Nanobody substitutions against the NETI protein

The target is the NETI protein from Bacillales: MASYEEFLEEKSKIDELVEKGYRIGKVEENLSGAFVDFERPNEKKQSEKKQLHILNPDTRKYFSNLLIAQQKNK

The starting nanobody, numbered sequentially along its chain: DVQLVESGGGLVQPGGSLRLSCAASGFTISSYDMSWFRQAPGKEREFIGAIFWGIGITYYADSEKGRFTISRDNSKNTLYLQMNSLRPEDTAVYYCAARDSRNFGGSPEYDYWGQGTLVTVSS

Co-folded model of the target and the binder:
Amino acid sequence: MASYEEFLEEKSKIDELVEKGYRIGKVEENLSGAFVDFERPNEKKQSEKKQLHILNPDTRKYFSNLLIAQQKNK
Amino acid sequence: DVQLVESGGGLVQPGGSLRLSCAASGFTISSYDMSWFRQAPGKEREFIGAIFWGIGITYYADSEKGRFTISRDNSKNTLYLQMNSLRPEDTAVYYCAARDSRNFGGSPEYDYWGQGTLVTVSS
């Protein structure tokens, strides 16, 4: 798989969560990649949580840009 | 019906500049990842760069950083590629493509492609 195709696959996973109302929470980065937590409130004021394991370096750049945008909106 | 139509190609001298347009109909370009590709004779199609849905984060292939700029005008539903310092090796058919990154569950495939516009860089 070409590196750009891997990036697009990972990016789409992020974009699907963002469209569903998730926001990026905790990020843990290491040499094996990044574990990115996503959270959204539900009707009962409980948090729905998801986690993605991101490997591609361009995907790391992408979600970093989203974090900056997310912080400006809060 | 969805349509992507590239324009602005032509003959240009080395060192020159050219701006390509990609007019979209049937969908809103800011809801899609919009990309430019090119294909030179006898070569595989090559990714140039993209401007992503929403706030318009841009991404460029390493080989094209610094000479090409991707932008869009949402009011005209049009994608642009500004090419500067053109070289003979930039001679190719240039394509725009659209991908809905939010609805495909990770597939890297593009939904729509234009027919292409020819750029020839020669003395």

All structures and binding effects described here are computed predictions, and nothing has been measured.

What does F to S at position 104 do? In the starting design, this phenylalanine in the nanobody's CDR3 loop only grazes the target's E16.

Prediction: The effect is positive, and this design becomes the running best. S104 forms a hydrogen bond with the target's S12. A small hydroxyl group probably suits this polar spot better than a greasy ring with little to rest on.

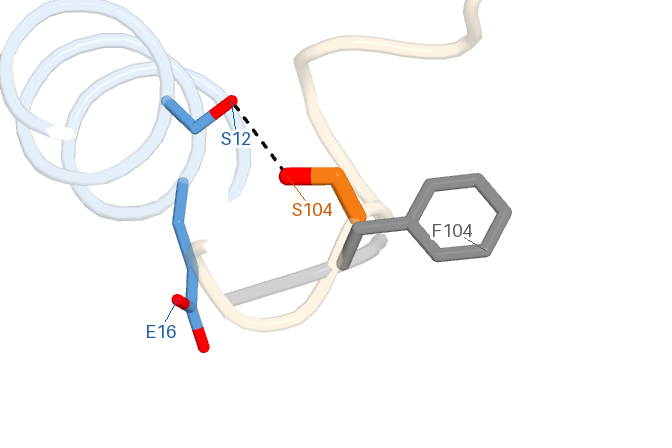
F to S at position 104, with the old side chain in gray, the new one in orange and the target's S12 and E16 in blue. Here and below, any dashes link polar atoms that lie close in one sampled model; the text goes by what most predictions agree on, which may be fewer bonds.

What about S to T at position 101? This CDR3 serine hydrogen-bonds to the target's K11, S12 and D15, and sits against D15.

Prediction: The design scores below the running best, so serine stays. T101 keeps the contacts with S12 and D15 but loses the bond to K11. Threonine's extra methyl group may make the hydroxyl harder to position against the target's helix.

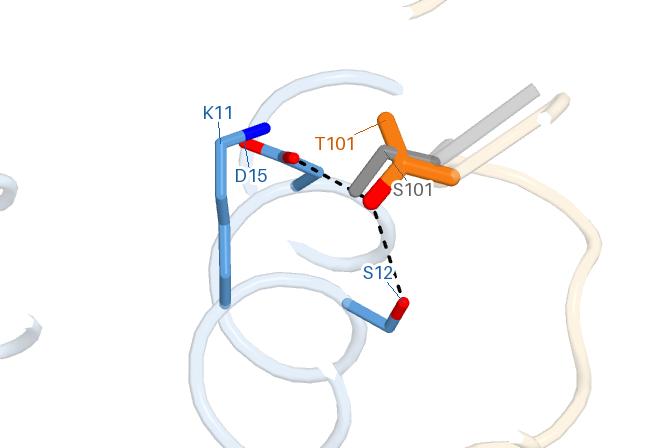
S to T at position 101, beside the target's K11, S12 and D15.

How does F to V at position 52 fare together with G to D at position 106? F52, in CDR2, rests against the target's F7, K11 and Y62, while G106, in CDR3, skims its E9 and S12.

Prediction: The pair is predicted to diminish binding greatly. The model finds no reliable placement for the nanobody, leaving no new contacts to interpret. Valine may be too small to replace the ring, and aspartate may be repelled by E9, but the two effects cannot be separated.

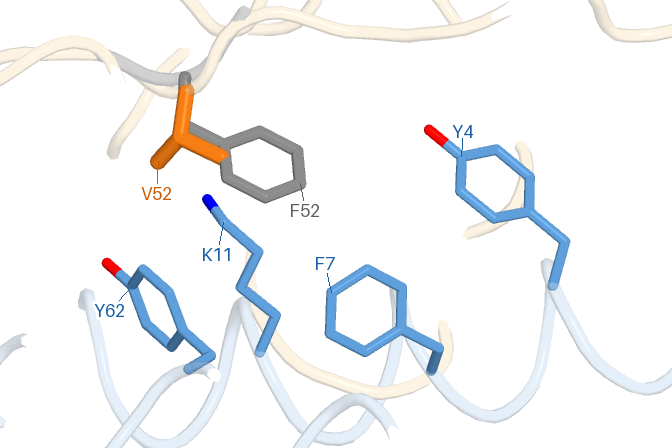
F to V at position 52, with the variant overlaid on the earlier pose near the target's Y4, F7, K11 and Y62.

What happens with Y to H at position 59? This CDR2 tyrosine lies against the target's Y4, F7 and D58 and hydrogen-bonds to D58.

Prediction: The substitution is predicted to boost binding and is carried forward. H59 touches the same residues, although the hydrogen bond is gone. A smaller ring may fit more comfortably here, but the contacts alone do not explain the gain.

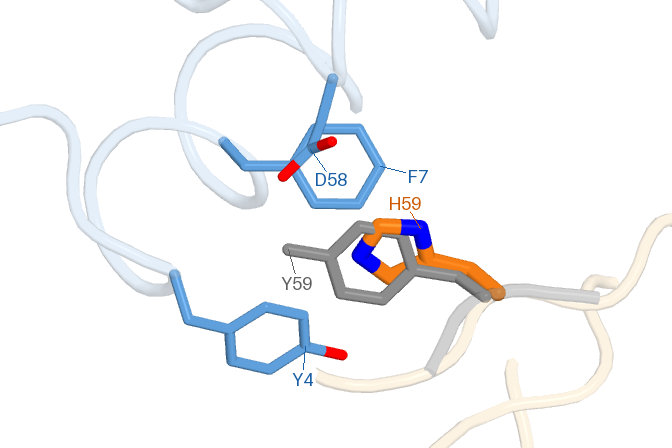
Y to H at position 59, among the target's Y4, F7 and D58.

What if W to M at position 53 accompanies R to F at position 99? W53, in CDR2, leans on the target's D15 and hydrogen-bonds to it. R99, in CDR3, lies along the target's L8 and hydrogen-bonds to that residue's backbone and to S12.

Prediction: The effect is strongly negative, and the bound arrangement becomes uncertain. Neither new side chain can donate a hydrogen bond, so the loss of polar contacts at either position could be responsible.

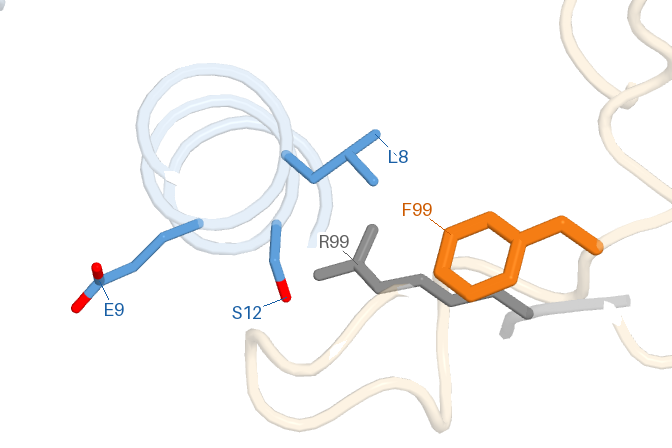
R to F at position 99, near the target's L8, E9 and S12.

What comes of D to R at position 100 plus N to Y at position 103, both in CDR3? D100 has no lasting contact with the target, and N103 only brushes the target's E16.

Prediction: This design scores above the running best and replaces it. R100 forms a salt bridge with the target's E19, and Y103 rests on its E9. The nanobody also shifts, bringing W53 against the target's E19, and I55 and I57 against its L66. In exchange, R99 stops packing against the target's L8, and both R99 and the S101 backbone lose hydrogen bonds to its S12. Trading a negative charge for a positive one plausibly suits this acidic helix, though neither substitution is tested alone.

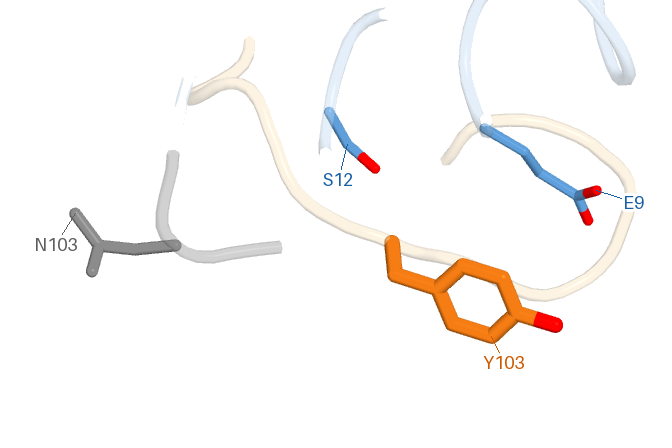
N to Y at position 103, with the old nanobody overlaid on the new pose by the target's E9 and S12.

How does the new running best respond to F to L at position 52? The phenylalanine still nestles against the target's F7, K11 and Y62.

Prediction: Binding is expected to diminish sharply, and no dependable model of the complex emerges. Leucine is also hydrophobic, so the result suggests that the flat ring itself matters beside the target's aromatic side chains.

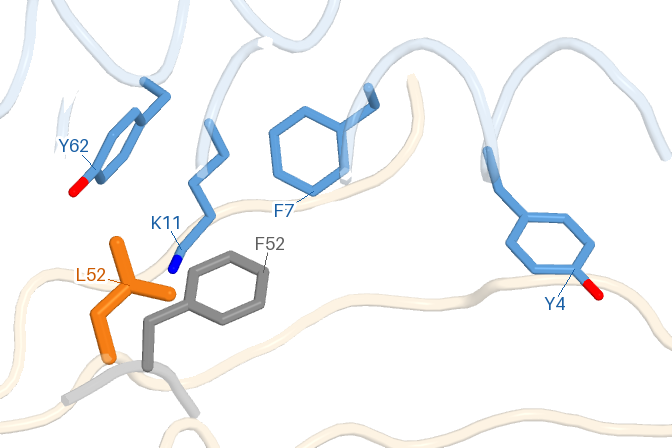
F to L at position 52, with the target's Y4, F7, K11 and Y62.

What is the effect of V in place of the CDR3 arginine, R to V at position 102? In the running best, R102 makes only glancing contact with the target's S12.

Prediction: The design scores far below the running best. V102 settles against the target's D15 and E19, but Y103 leaves the target's E9, and the nanobody's S107 loses a hydrogen bond to the target's E5. R99 also ends up near the target's K11, another positive charge. These changes along the loop may outweigh the new packing.

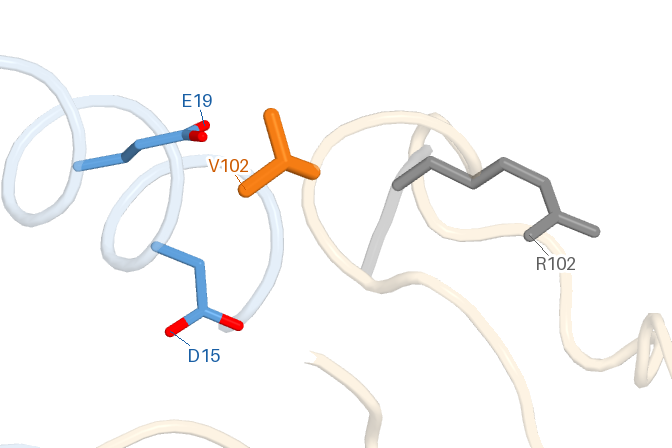
R to V at position 102, with the old nanobody overlaid on the new pose beside the target's D15 and E19.

What about I to G at position 55 combined with H to Y at position 59? In CDR2, I55 touches the target's L66, and H59 lies against its Y4, F7 and D58.

Prediction: The combination has a large negative effect. Y59 keeps those contacts and restores the hydrogen bond to D58, while G55 makes no stable contact. The R102 backbone gains a bond to the target's S12 and Y103 reaches its K13, but W53 parts from its E19 and S107 from its E5. Tyrosine has already scored below histidine, and removing the isoleucine's hydrophobic contact probably adds to the cost.

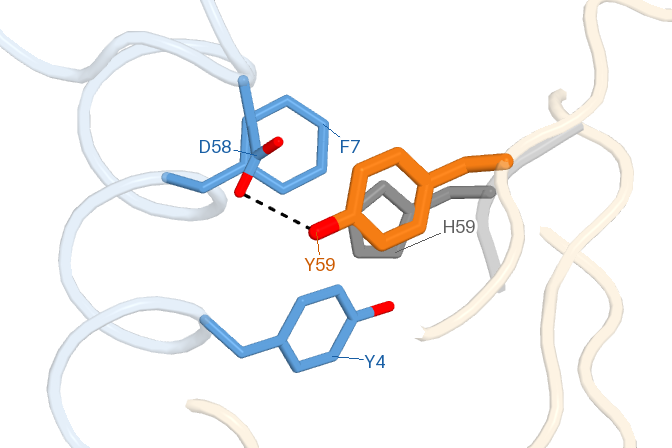
H to Y at position 59, next to the target's Y4, F7 and D58.

And H to K at position 59? This puts a flexible, positively charged chain where the histidine ring meets the target's Y4, F7 and D58.

Prediction: Lysine is predicted to diminish binding substantially. K59 still touches Y4 and F7 and forms a salt bridge with D58, and R102 forms another with the target's E19. However, Y103 and S107 lose their holds on the target's E9 and E5, and R99 approaches its K11. A compact ring may support the overall fit better.

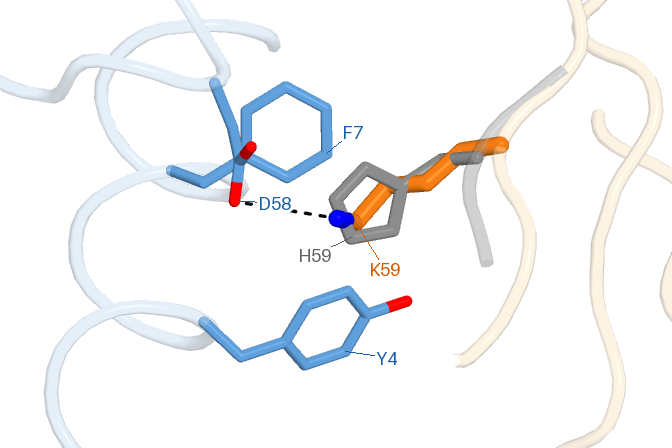
H to K at position 59, alongside the target's Y4, F7 and D58.

What follows from G to N at position 106 with Y to I at position 110? Both CDR3 residues make only light contact, G106 with the target's E5 and E9, and Y110 with its Y4.

Prediction: This design lands far below the running best. N106 just brushes E9, I110 has no persistent contact, and the neighboring S107 and P108 both let go of E5. The loop's shape may depend on glycine's flexibility, tyrosine's bulk or both.

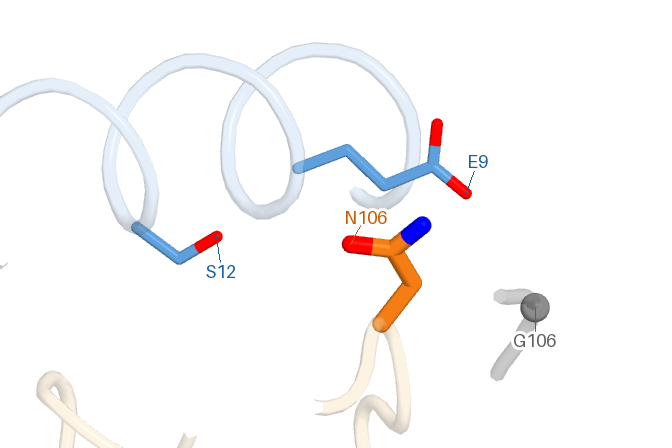
G to N at position 106, with the old nanobody overlaid on the new pose near the target's E9 and S12.

How does R to N at position 102 fare? A short, neutral amide replaces the arginine that skims the target's S12.

Prediction: The effect is strongly negative. N102 sits against the target's D15 and E19 and hydrogen-bonds to E19. R99 regains its contacts with the target's L8 but comes close to its K11. Meanwhile, I55, Y103 and S107 lose the target's L66, E9 and E5, respectively. As with valine, local gains seem to come at the expense of the wider interface.

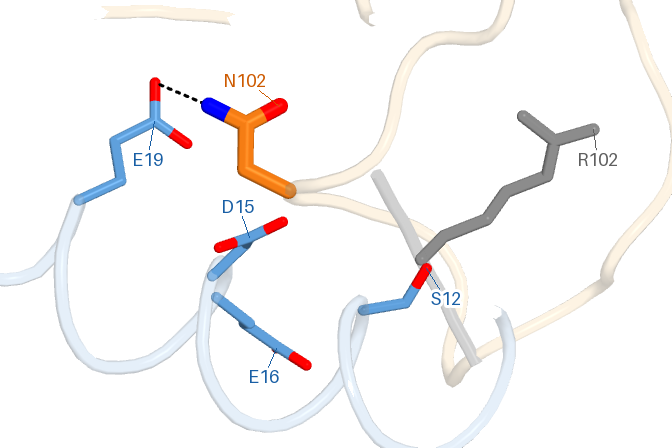
R to N at position 102, with the old nanobody overlaid on the new pose by the target's S12, D15, E16 and E19.

What does R to Y at position 102 do? Here an aromatic ring replaces the arginine, whose only contact is that faint one with the target's S12.

Prediction: Tyrosine scores far below arginine. Y102 spreads over the target's D15, E16 and E19, but R100 loses its salt bridge, W53 and S101 lose their packing against E19 and D15, and R99 again nears the target's K11. Arginine's charge may help beside this acidic surface even without close contact.

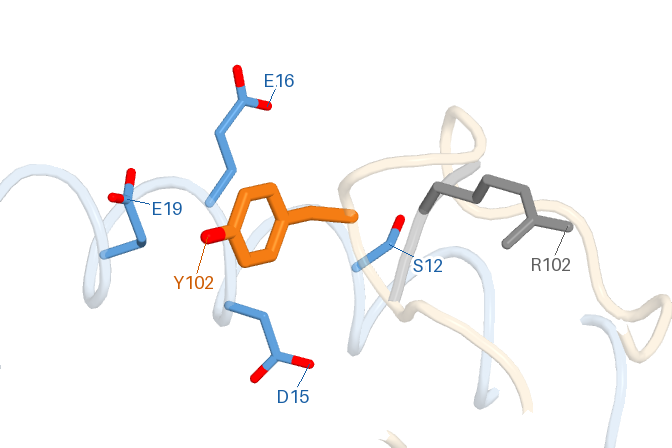
R to Y at position 102, with the target's S12, D15, E16 and E19.

What happens with I to Y at position 57? This CDR2 isoleucine rests on Y62, N65 and L66 along a target helix.

Prediction: The substitution is predicted to diminish binding. Y57 keeps Y62 and N65 but trades L66 for the target's K61, while the nanobody's I55 picks up N65. The branched hydrocarbon probably matches the patch around L66 better than a long ring with a polar tip.

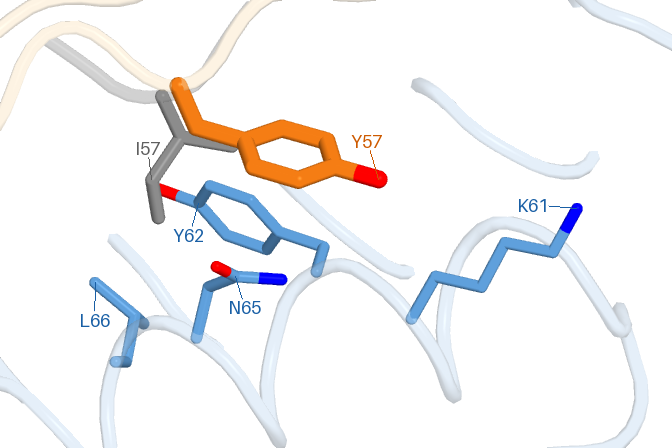
I to Y at position 57, among the target's K61, Y62, N65 and L66.

What if S to E at position 101 is paired with R to T at position 102? S101 now sits against the target's D15 and hydrogen-bonds to it, while R102 grazes its S12.

Prediction: The effect is negative and large, and the nanobody cannot be placed with any certainty. Glutamate beside D15 would likely be repelled, and other replacements of R102 also fare poorly, so both substitutions may contribute.

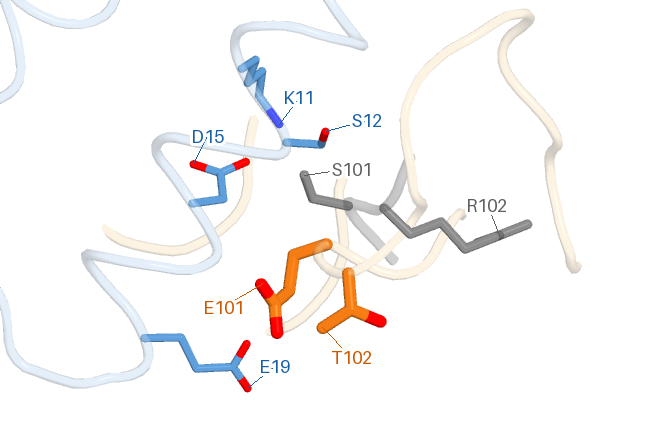
S to E at position 101 and R to T at position 102, overlaid on the earlier pose near the target's K11, S12, D15 and E19.

How about W to M at position 53 with Y to H at position 103? W53 hydrogen-bonds to the target's D15 and covers its D15, V18 and E19, while Y103 leans on its E9.

Prediction: The design falls far below the running best, with no trustworthy bound structure. Both designs containing M53 end this way, which points toward a need for tryptophan's broad ring and hydrogen bond, although each carries a second substitution.

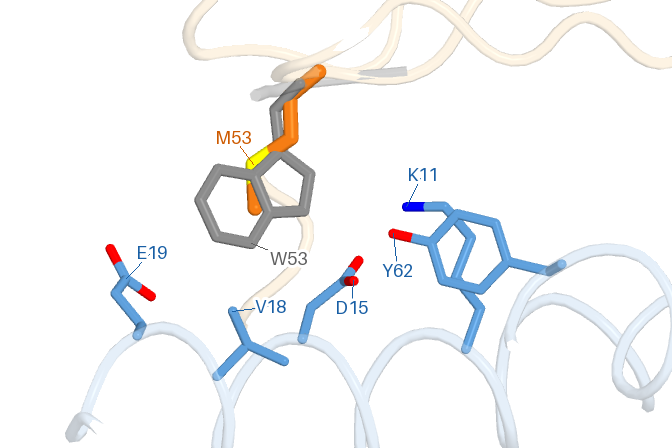
W to M at position 53, near the target's K11, D15, V18, E19 and Y62.

What comes of F to W at position 52? A larger aromatic group takes the place of the ring that meets the target's F7, K11 and Y62.

Prediction: Tryptophan is predicted to diminish binding greatly. W52 touches the same residues, but H59 loses the target's Y4 and P108 loses its E5. The extra bulk may nudge other parts of the nanobody away from the surface.

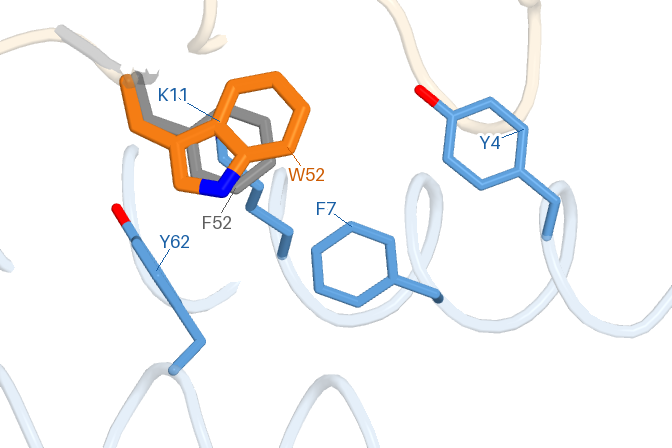
F to W at position 52, beside the target's Y4, F7, K11 and Y62.

The best design overall scores far above the start and has a confidently predicted interface. It carries Y to H at position 59, D to R at position 100, N to Y at position 103 and F to S at position 104.

Its sequence is: DVQLVESGGGLVQPGGSLRLSCAASGFTISSYDMSWFRQAPGKEREFIGAIFWGIGITHYADSEKGRFTISRDNSKNTLYLQMNSLRPEDTAVYYCAARRSRYSGGSPEYDYWGQGTLVTVSS

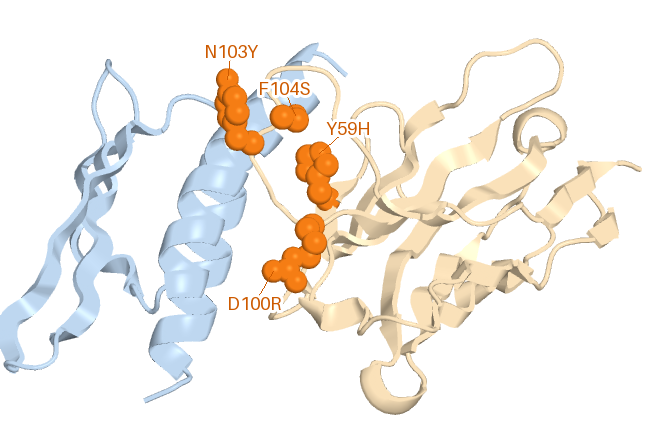
The final complex, with the target in pale blue, the nanobody in pale orange and the side chains that differ from the start as orange spheres.

Against this target, the predictions favor closely sized side chains in CDR2. Position 52 calls for phenylalanine against the target's F7, K11 and Y62, with both leucine and tryptophan faring much worse. Histidine at 59 outranks tyrosine and lysine beside the target's Y4, F7 and D58. Isoleucine at 57 suits the patch around the target's L66. Paired substitutions suggest keeping I55 there too, along with W53 over the target's D15, V18 and E19. Outside this loop, the nanobody's D33 pairs with the target's K11 and F47 rests on its Y4, though neither is varied.

In CDR3, the predictions favor positive charge and small polar side chains facing the acidic helix: arginine at 100 and 102, and serine at 101 and 104. They also favor keeping Y103 on the target's E9, and S107 and P108 on its E5. They argue against adding acidic residues to this loop, though that evidence comes from paired substitutions, and against treating a lightly contacting residue such as R102 as expendable. An extra hydrogen bond or salt bridge is no guarantee of better predicted binding when the rest of the interface loosens around it.